Mutations in a nanobody modelled against a subtilase-like protein

The target was a subtilase-like protein from Mesangiospermae, possibly a single domain of it.

Target sequence: MAQKGTSTVGAGDEEARVHIVYTQPPEEEPEAYHVRTLTSVLGSEEAAREALIYSYSAAANGFSAKLTPKQVVDISNQPGVLQVTPSQNLQLH

Starting nanobody, numbered sequentially: QVQLVESGGGLVQAGGSLRLSCAASGAGFSILIMTWFRQAPGKEREFVAAVTWEIGKTTYLPSVKGRFTISRDNAKNTVYLQMSSLKPEDTAVYYCGGLVLTPSSGGYPEAYWGQGTQVTVSS

Here is the predicted structure of the unmutated complex.
Amino acid sequence: MAQKGTSTVGAGDEEARVHIVYTQPPEEEPEAYHVRTLTSVLGSEEAAREALIYSYSAAANGFSAKLTPKQVVDISNQPGVLQVTPSQNLQLH
Amino acid sequence: QVQLVESGGGLVQAGGSLRLSCAASGAGFSILIMTWFRQAPGKEREFVAAVTWEIGKTTYLPSVKGRFTISRDNAKNTVYLQMSSLKPEDTAVYYCGGLVLTPSSGGYPEAYWGQGTQVTVSS
């Protein structure tokens, strides 16, 4: 048995990458809503603030954050989240 | 730099229709999402509709769903808002907003705004 440690299923799947999270318009301060939404997935406000990159409220409702693939699934299930898009799929044309 | 310019506003009778346009221009950019919002005098800005650029997924303010249609023309970098069955409460300045990726953004999209176009619906 070569290795008995935890299989790192999709080793790249654990890597946090930038995603754009589109949300419904919030009824509270936009950044507070974004941090709260991230906190519910990341487990602490400190982790949420470290992952949060930008809060968007003027031209769109949403935020950008560094998320692992598992966290993307979890945040996609949060109330008010409409769509999650990886930033890497957004190429300059 | 990216500029967003709205057009197509005007005065229309209740039950009428208008089509708003918002064209994005600039050097070397990719649009991620385009949004229409509106602001009536004395009120806060209100989300109206959004469309994701690559996939074309749309969302709408519930009160306009079924009456307004957001669409885009990727070749012209232009988003449209087709407004039908207009009501006096739709009177507002309509603003185009977008999240746009540029070479200088460092891989993070930035927000851009248009200057707005007035829509007035008379009863």
């Amino acid at each position: 048995m070569a290795q008995k440690g935890t299989s790192t299923v999709g080793a790249g799947d654990e890597e946090a990458r930038v995603h754009i999270v589109y949300t419904q318009p919030p009824e509270e301060e936009p950044e507070a809503y974004h941090v709260r939404t991230l906190t519910s997935v990341l487990g602490s406000e400190e982790a949420a603030r470290e992952a949060l990159i930008y809060s968007y409220s003027a031209a769109a409702n949403g935020f950008s954050a560094k998320l692992t693939p598992k966290q993307v699934v979890d945040i996609s299930n949060q109330p008010g989240v409409l769509q999650v898009t990886p930033s890497q799929n957004l190429q300059l044309h | 730099q990216v500029q967003l310019v709205e057009s197509g506003g005007g005065l229309v009778q209740a039950g009428g229709s208008l089509r708003l346009s918002c064209a994005a221009s600039g050097a070397g950019f990719s649009i991620l999402i385009m949004t229409w919002f509106r602001q009536a005098p004395g009120k806060e800005r209100e989300f109206v509709a959004a469309v994701t650029w690559e996939i074309g997924k749309t969302t709408y303010l519930p009160s306009v769903k079924g009456r307004f249609t957001i669409s885009r023309d990727n070749a012209k970098n232009t988003v449209y808002l087709q407004m039908s069955s207009l009501k006096p409460e739709d009177t507002a300045v309509y603003y185009c907003g977008g999240l746009v990726l540029t070479p200088s953004s460092g891989g993070y999209p930035e927000a851009y705004w248009g200057q707005g176009t007035q829509v007035t619906v008379s009863s």

All structures and binding outcomes described here were computed, and none was measured.

1. The first design introduced I55V/G98D into CDR2 and CDR3 of the starting nanobody, the initial reference, which could not be placed reliably on the target. In this model, the pair appeared to leave the binder worse at binding. The variant also lacked a dependable placement, so contacts offered no explanation.

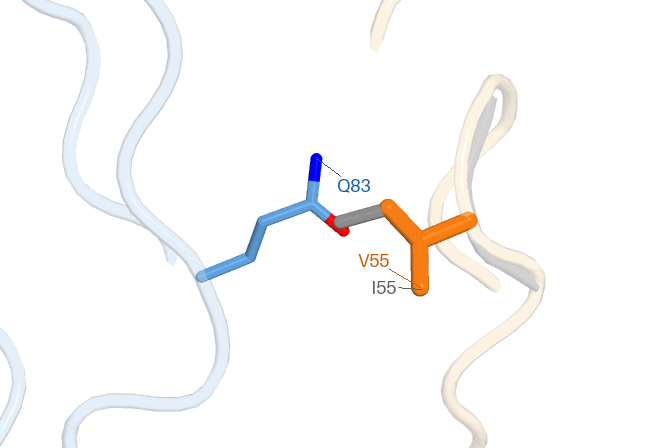
I55V near target Gln83, with the old binder laid onto the new pose, the old side chain gray, the new one orange and target residues blue. Dashes in these pictures mark polar contacts in a single prediction; only those that persist from model to model count as bonds in the text.

2. I33Y replaced a CDR1 isoleucine with no established contacts. Its predicted effect on binding was favorable, and this design became the reference. Tyr33 lay against target Tyr22, Ala60 and Asn61 and hydrogen-bonded to the backbone of target Thr23. An aromatic ring with a polar tip probably supplied an anchor that isoleucine could not.

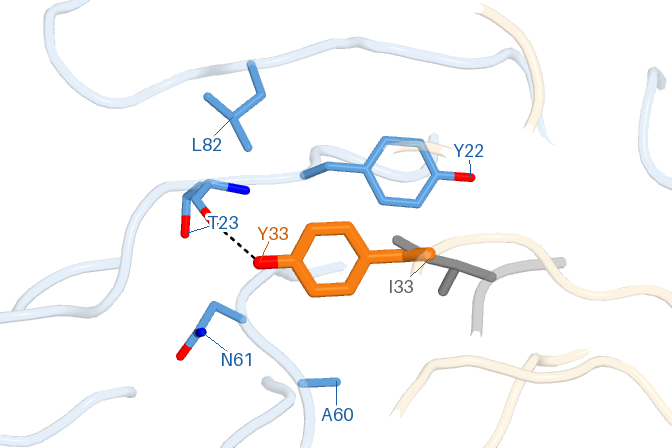
I33Y with target Tyr22, Thr23, Ala60 and Asn61.

3. L99R/P109W altered CDR3, where Leu99 rested on target Tyr22, Tyr56 and Ala60, while Pro109 met target Ile20 and formed a backbone hydrogen bond with Tyr56. Binding was evaluated for the pair, which hurt it severely in the prediction. No reliable pose remained. A charge in this hydrophobic patch, a bulky replacement for proline, or both may have been responsible.

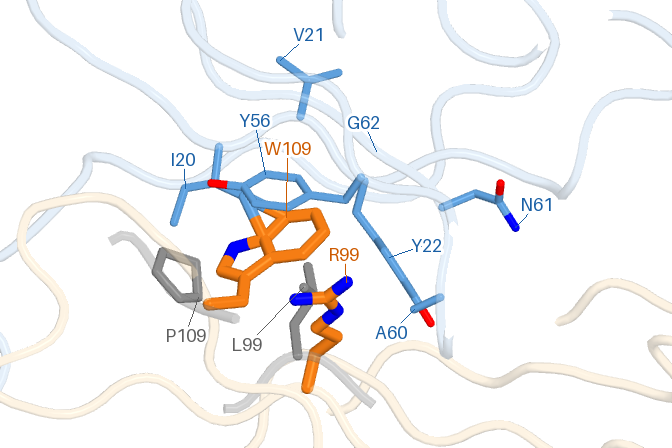
L99R/P109W with target Ile20, Tyr22, Tyr56 and Ala60.

4. Y112M changed a CDR3 tyrosine that only grazed target Ala59. In this model, it appeared to leave the binder no better or worse at binding, and the reference was kept. Met112 made the same marginal contact, suggesting that the ring contributed little.

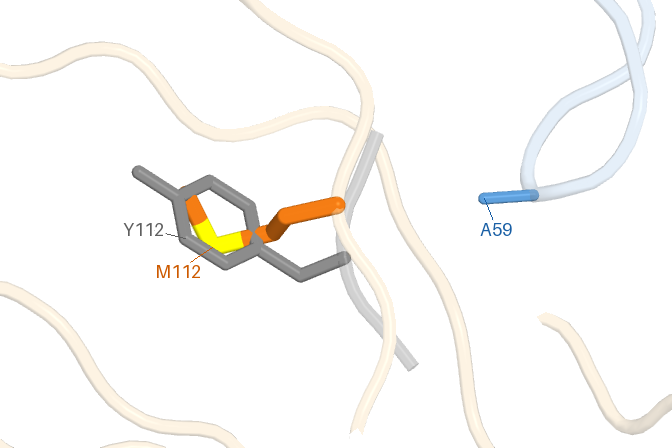
Y112M beside target Ala59.

5. T58P replaced a CDR2 threonine with no persistent target contact. The computed effect on binding was detrimental. The binder could no longer be positioned with confidence. Proline restricts the backbone and lacks an amide hydrogen, so it may have distorted the segment supporting neighboring interface residues.

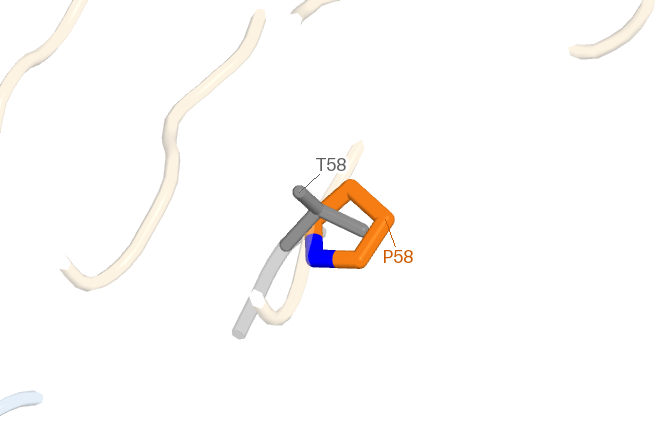
T58P, with no target residue close enough to be drawn.

6. L101Y changed a CDR3 leucine lying against target Leu90 and Leu92. Binding was evaluated for this mutation, which was predicted neither to help nor to hurt, and it was not retained. Tyr101 contacted target Leu90 and Ser87, hydrogen-bonding to the latter, as did the backbone of binder Gly107. However, binder Ser30 lost its bond to the target Gln91 backbone, and binder Leu32 left target Tyr22 and Leu90. Gains and losses apparently cancelled.

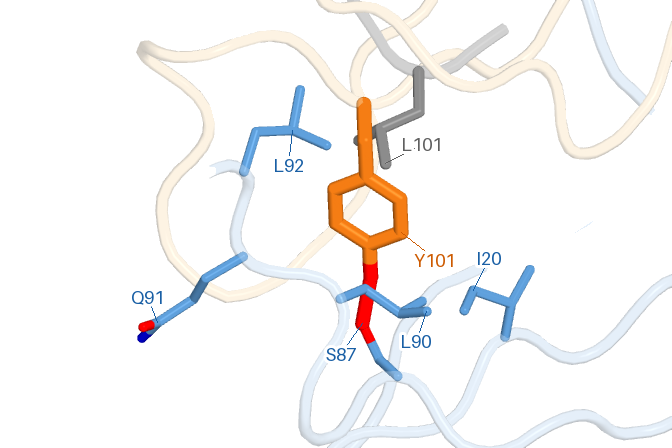
L101Y with target Ser87, Leu90, Gln91 and Leu92.

7. T52D/K57T altered CDR2. Thr52 sat against target Tyr22, Leu82 and Gln83 and hydrogen-bonded to Gln83, while Lys57 just reached target Leu82. In this model, the pair appeared to leave the binder much worse at binding. No dependable pose emerged. Burying aspartate beside nonpolar side chains was a plausible cause, although neither mutation was tested alone.

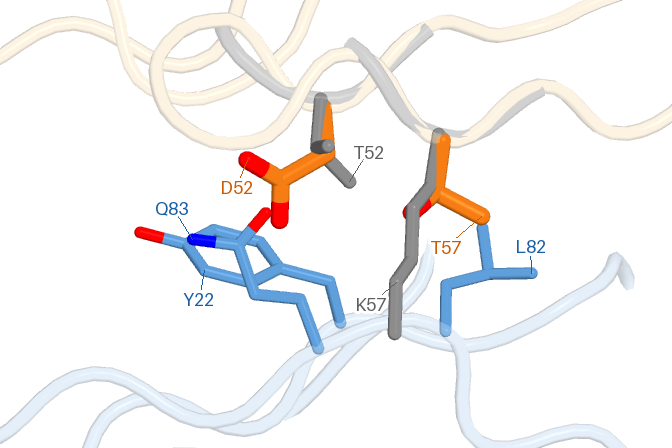
T52D/K57T laid onto the earlier design's pose, with target Tyr22, Leu82 and Gln83.

8. Y33R replaced the CDR1 tyrosine that contacted target Tyr22, Ala60 and Asn61 and bonded to the Thr23 backbone. The predicted effect on binding was strongly detrimental. The placement became uncertain, as it had been with isoleucine. Arginine can donate hydrogen bonds, but its flexible, charged side chain probably could not substitute for the ring.

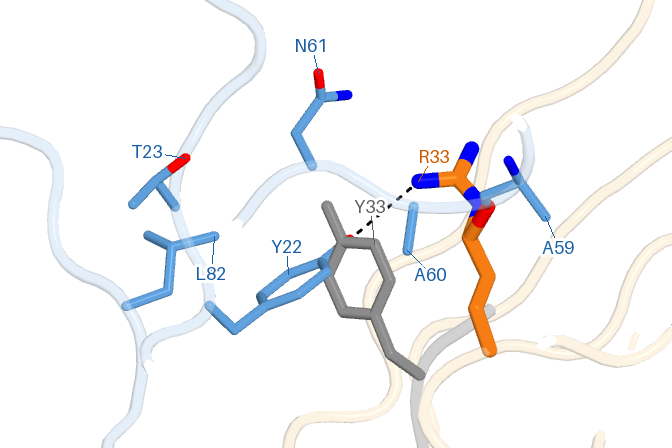
Y33R with target Tyr22, Thr23, Ala60 and Asn61.

9. L32W/E110D changed Leu32 in CDR1, which touched target Tyr22 and Leu90, and Glu110 in CDR3, which had no lasting contact. Binding was evaluated for the pair, which helped in the model and entered the reference. Trp32 spread across target Ile20, Thr85, Pro86 and Ser87, and its backbone bonded to Tyr22, while Asp110 stayed clear of the target. The binder's Gly107 backbone gained a bond to target Ser87, but binder Ser30, Tyr33 and Gly98 lost interactions with target Gln91, Asn61 and Ala59, respectively. The broad indole ring was the likelier contributor, though it was not isolated.

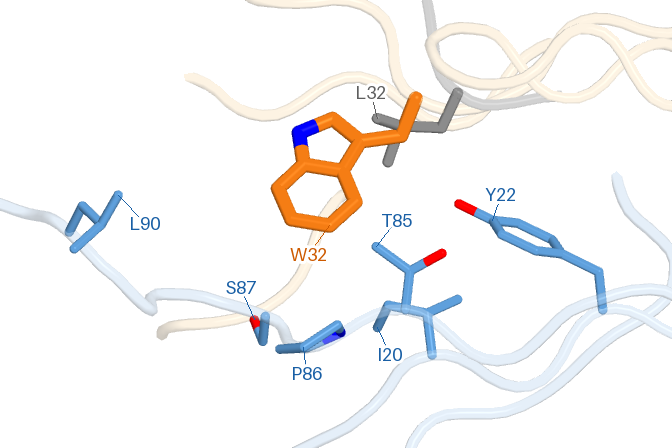
L32W with target Ile20, Tyr22, Thr85, Pro86 and Ser87.

10. W32I/P109M replaced that tryptophan and the CDR3 proline, both of which contacted target Ile20. In this model, the pair appeared to leave the binder far worse at binding. The complex had no trustworthy arrangement. Isoleucine may have covered too little surface, or methionine may have loosened the backbone that bonded to target Tyr56.

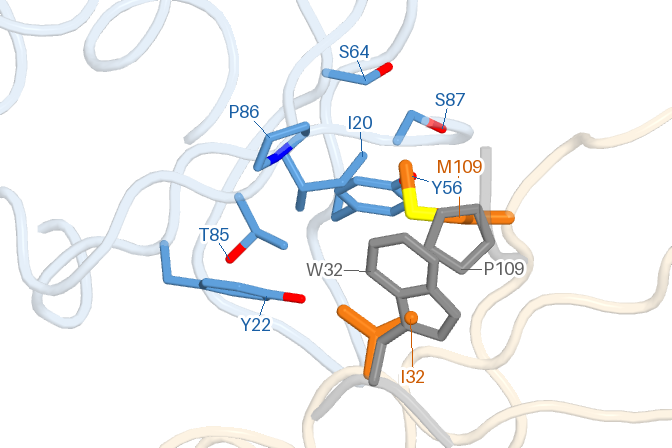
W32I/P109M laid onto the earlier design's pose, with target Ile20, Tyr56, Thr85 and Ser87.

11. W32S/G97L again removed the ring from target Ile20 and Thr85 to Ser87, and enlarged a CDR3 glycine that brushed target Ala59. The modelled effect on binding was highly detrimental. The binder had no settled position. Serine would leave much of the tryptophan's patch uncovered, and leucine might crowd the glycine's site.

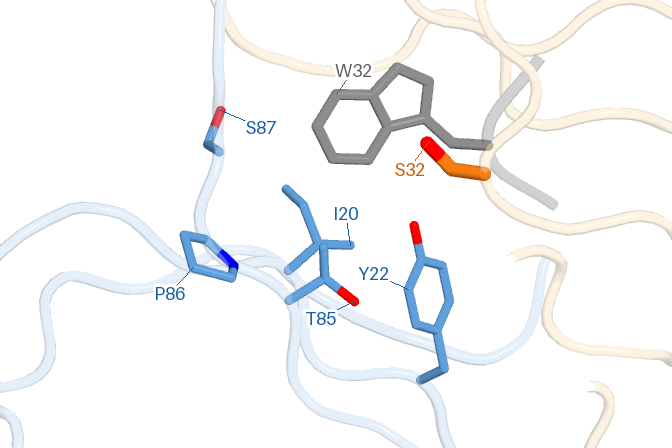
W32S with target Ile20, Thr85, Pro86 and Ser87.

12. T35S/I55Y changed Thr35 in CDR1, which pressed against target Ala59, and Ile55 in CDR2, which lay on target Gln83. Binding was evaluated for the pair, which was predicted to help greatly, and both mutations were carried forward. Ser35 hydrogen-bonded to the Ala59 backbone, while Tyr55 kept the Gln83 contact. Losing a methyl group may have let the hydroxyl approach the backbone, and the ring may have covered Gln83 better, but their contributions were not separated.

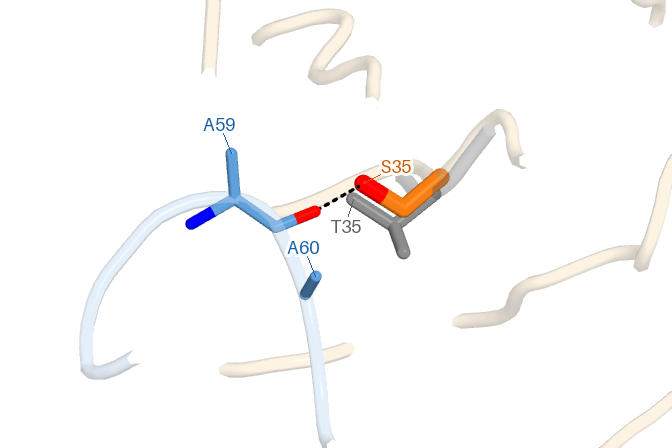
T35S with target Ala59 and Ala60.

13. Y33F/S105A removed two hydroxyls. Tyr33 in CDR1 now rested on target Tyr22 and Ala60 and bonded to the Asn61 backbone, whereas Ser105 in CDR3 had no stable contact. In this model, the pair appeared to leave the binder much worse at binding. A reliable pose was lost. Since phenylalanine keeps the ring, the tyrosine hydroxyl was probably important, although an effect of S105A on the loop could not be excluded.

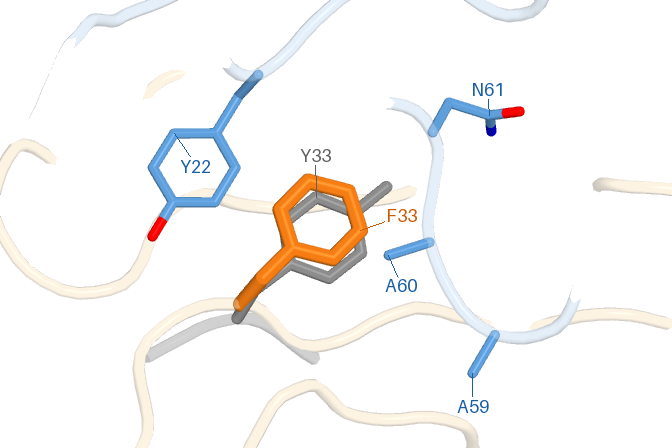
Y33F with target Tyr22, Ala60 and Asn61.

14. S35T/K57R changed the CDR1 serine bonded to the target Ala59 backbone and the CDR2 lysine lying on target Leu82. The computed effect on binding was strongly detrimental. Thr35 touched Ala59 without the hydrogen bond. Arg57 kept the Leu82 contact and bonded to its backbone, and framework Phe47 gained contact with target Asn61. The decline despite these additions was consistent with a preference for Ser35, though arginine may also have carried a cost.

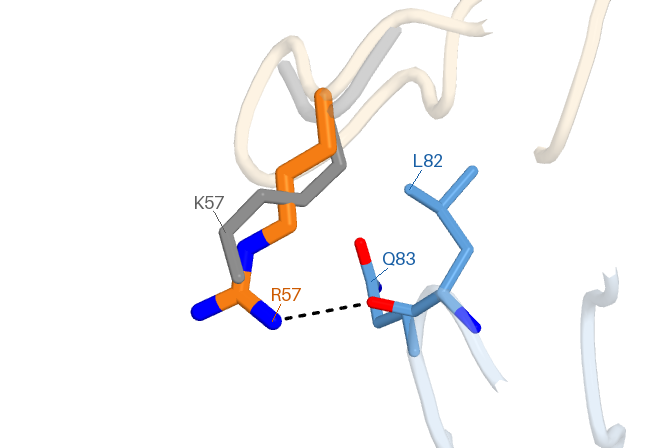
K57R with target Leu82 and Gln83.

15. A111M lengthened a CDR3 alanine that lightly contacted target Ala58 and Ala59. Binding was evaluated for this mutation, which hurt it in the prediction. Met111 lay against both alanines and reached target Tyr54 and Tyr56. The added contacts did not explain the decline, although crowding was possible.

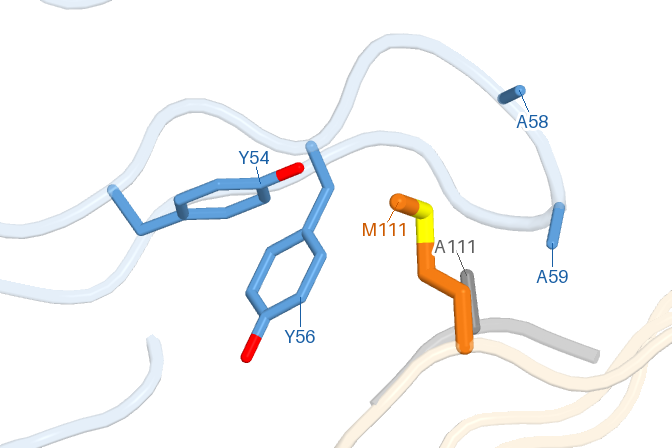
A111M with target Tyr54, Tyr56, Ala58 and Ala59.

16. G97L/T102R enlarged two CDR3 residues, Gly97 at the edge of target Ala59 and Thr102 at the edge of target Leu92. In this model, the pair appeared to leave the binder far worse at binding. The binder could not be placed reliably. Both designs containing Leu97 behaved this way, suggesting limited room, but each carried another mutation.

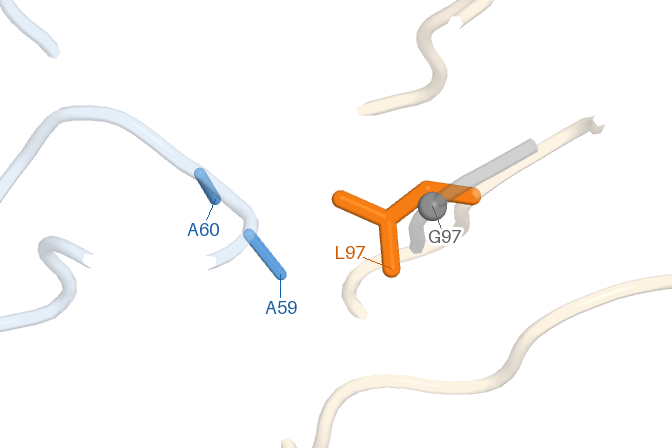
G97L with target Ala59 and Ala60.

Design 12 was the best overall, carrying L32W/I33Y/T35S/I55Y/E110D. It had a confidently modelled interface and was predicted to bind far better than the starting nanobody.

Final sequence: QVQLVESGGGLVQAGGSLRLSCAASGAGFSIWYMSWFRQAPGKEREFVAAVTWEYGKTTYLPSVKGRFTISRDNAKNTVYLQMSSLKPEDTAVYYCGGLVLTPSSGGYPDAYWGQGTQVTVSS

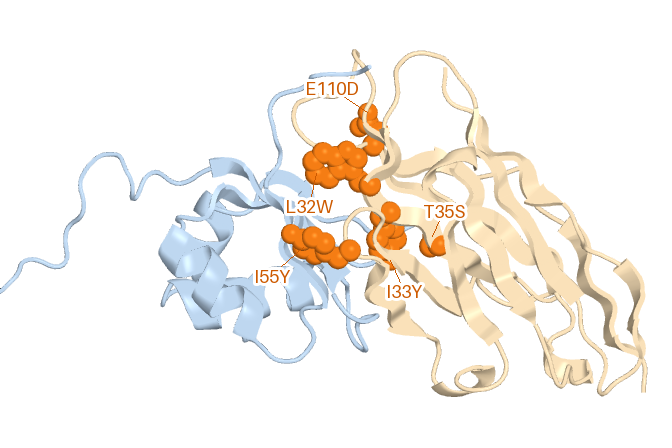
The final complex, with the target pale blue, the binder pale orange and side chains differing from the start as orange spheres.

The predictions favored aromatic residues in CDR1. The clearest case was Tyr33, with its ring against target Tyr22 and Ala60 and a hydrogen bond to nearby backbone. With less certainty, they favored a broad Trp32 over target Ile20, Thr85 and Ser87, and a small Ser35 bonding to the target Ala59 backbone. In CDR2, the preferred design placed neutral Thr52 and aromatic Tyr55 at target Gln83, with Lys57 along Leu82. In CDR3, it kept hydrophobic Leu99 against target Tyr56 and Ala60, Pro109 against Ile20, and Tyr108, never varied, against Ile53, Tyr54 and Ser64. Binder positions 101 and 112 tolerated the substitutions tried.

The predictions argued against arginine at binder position 33, proline at 58 and methionine at 111. Paired mutations also cautioned against charge at 52 or 99, bulk at 97, and losing Pro109, the Trp32 ring or the Tyr33 hydroxyl. Overall, they favored close-fitting, uncharged side chains and hydrogen bonds to the target backbone, while additional contact alone did not ensure better predicted binding.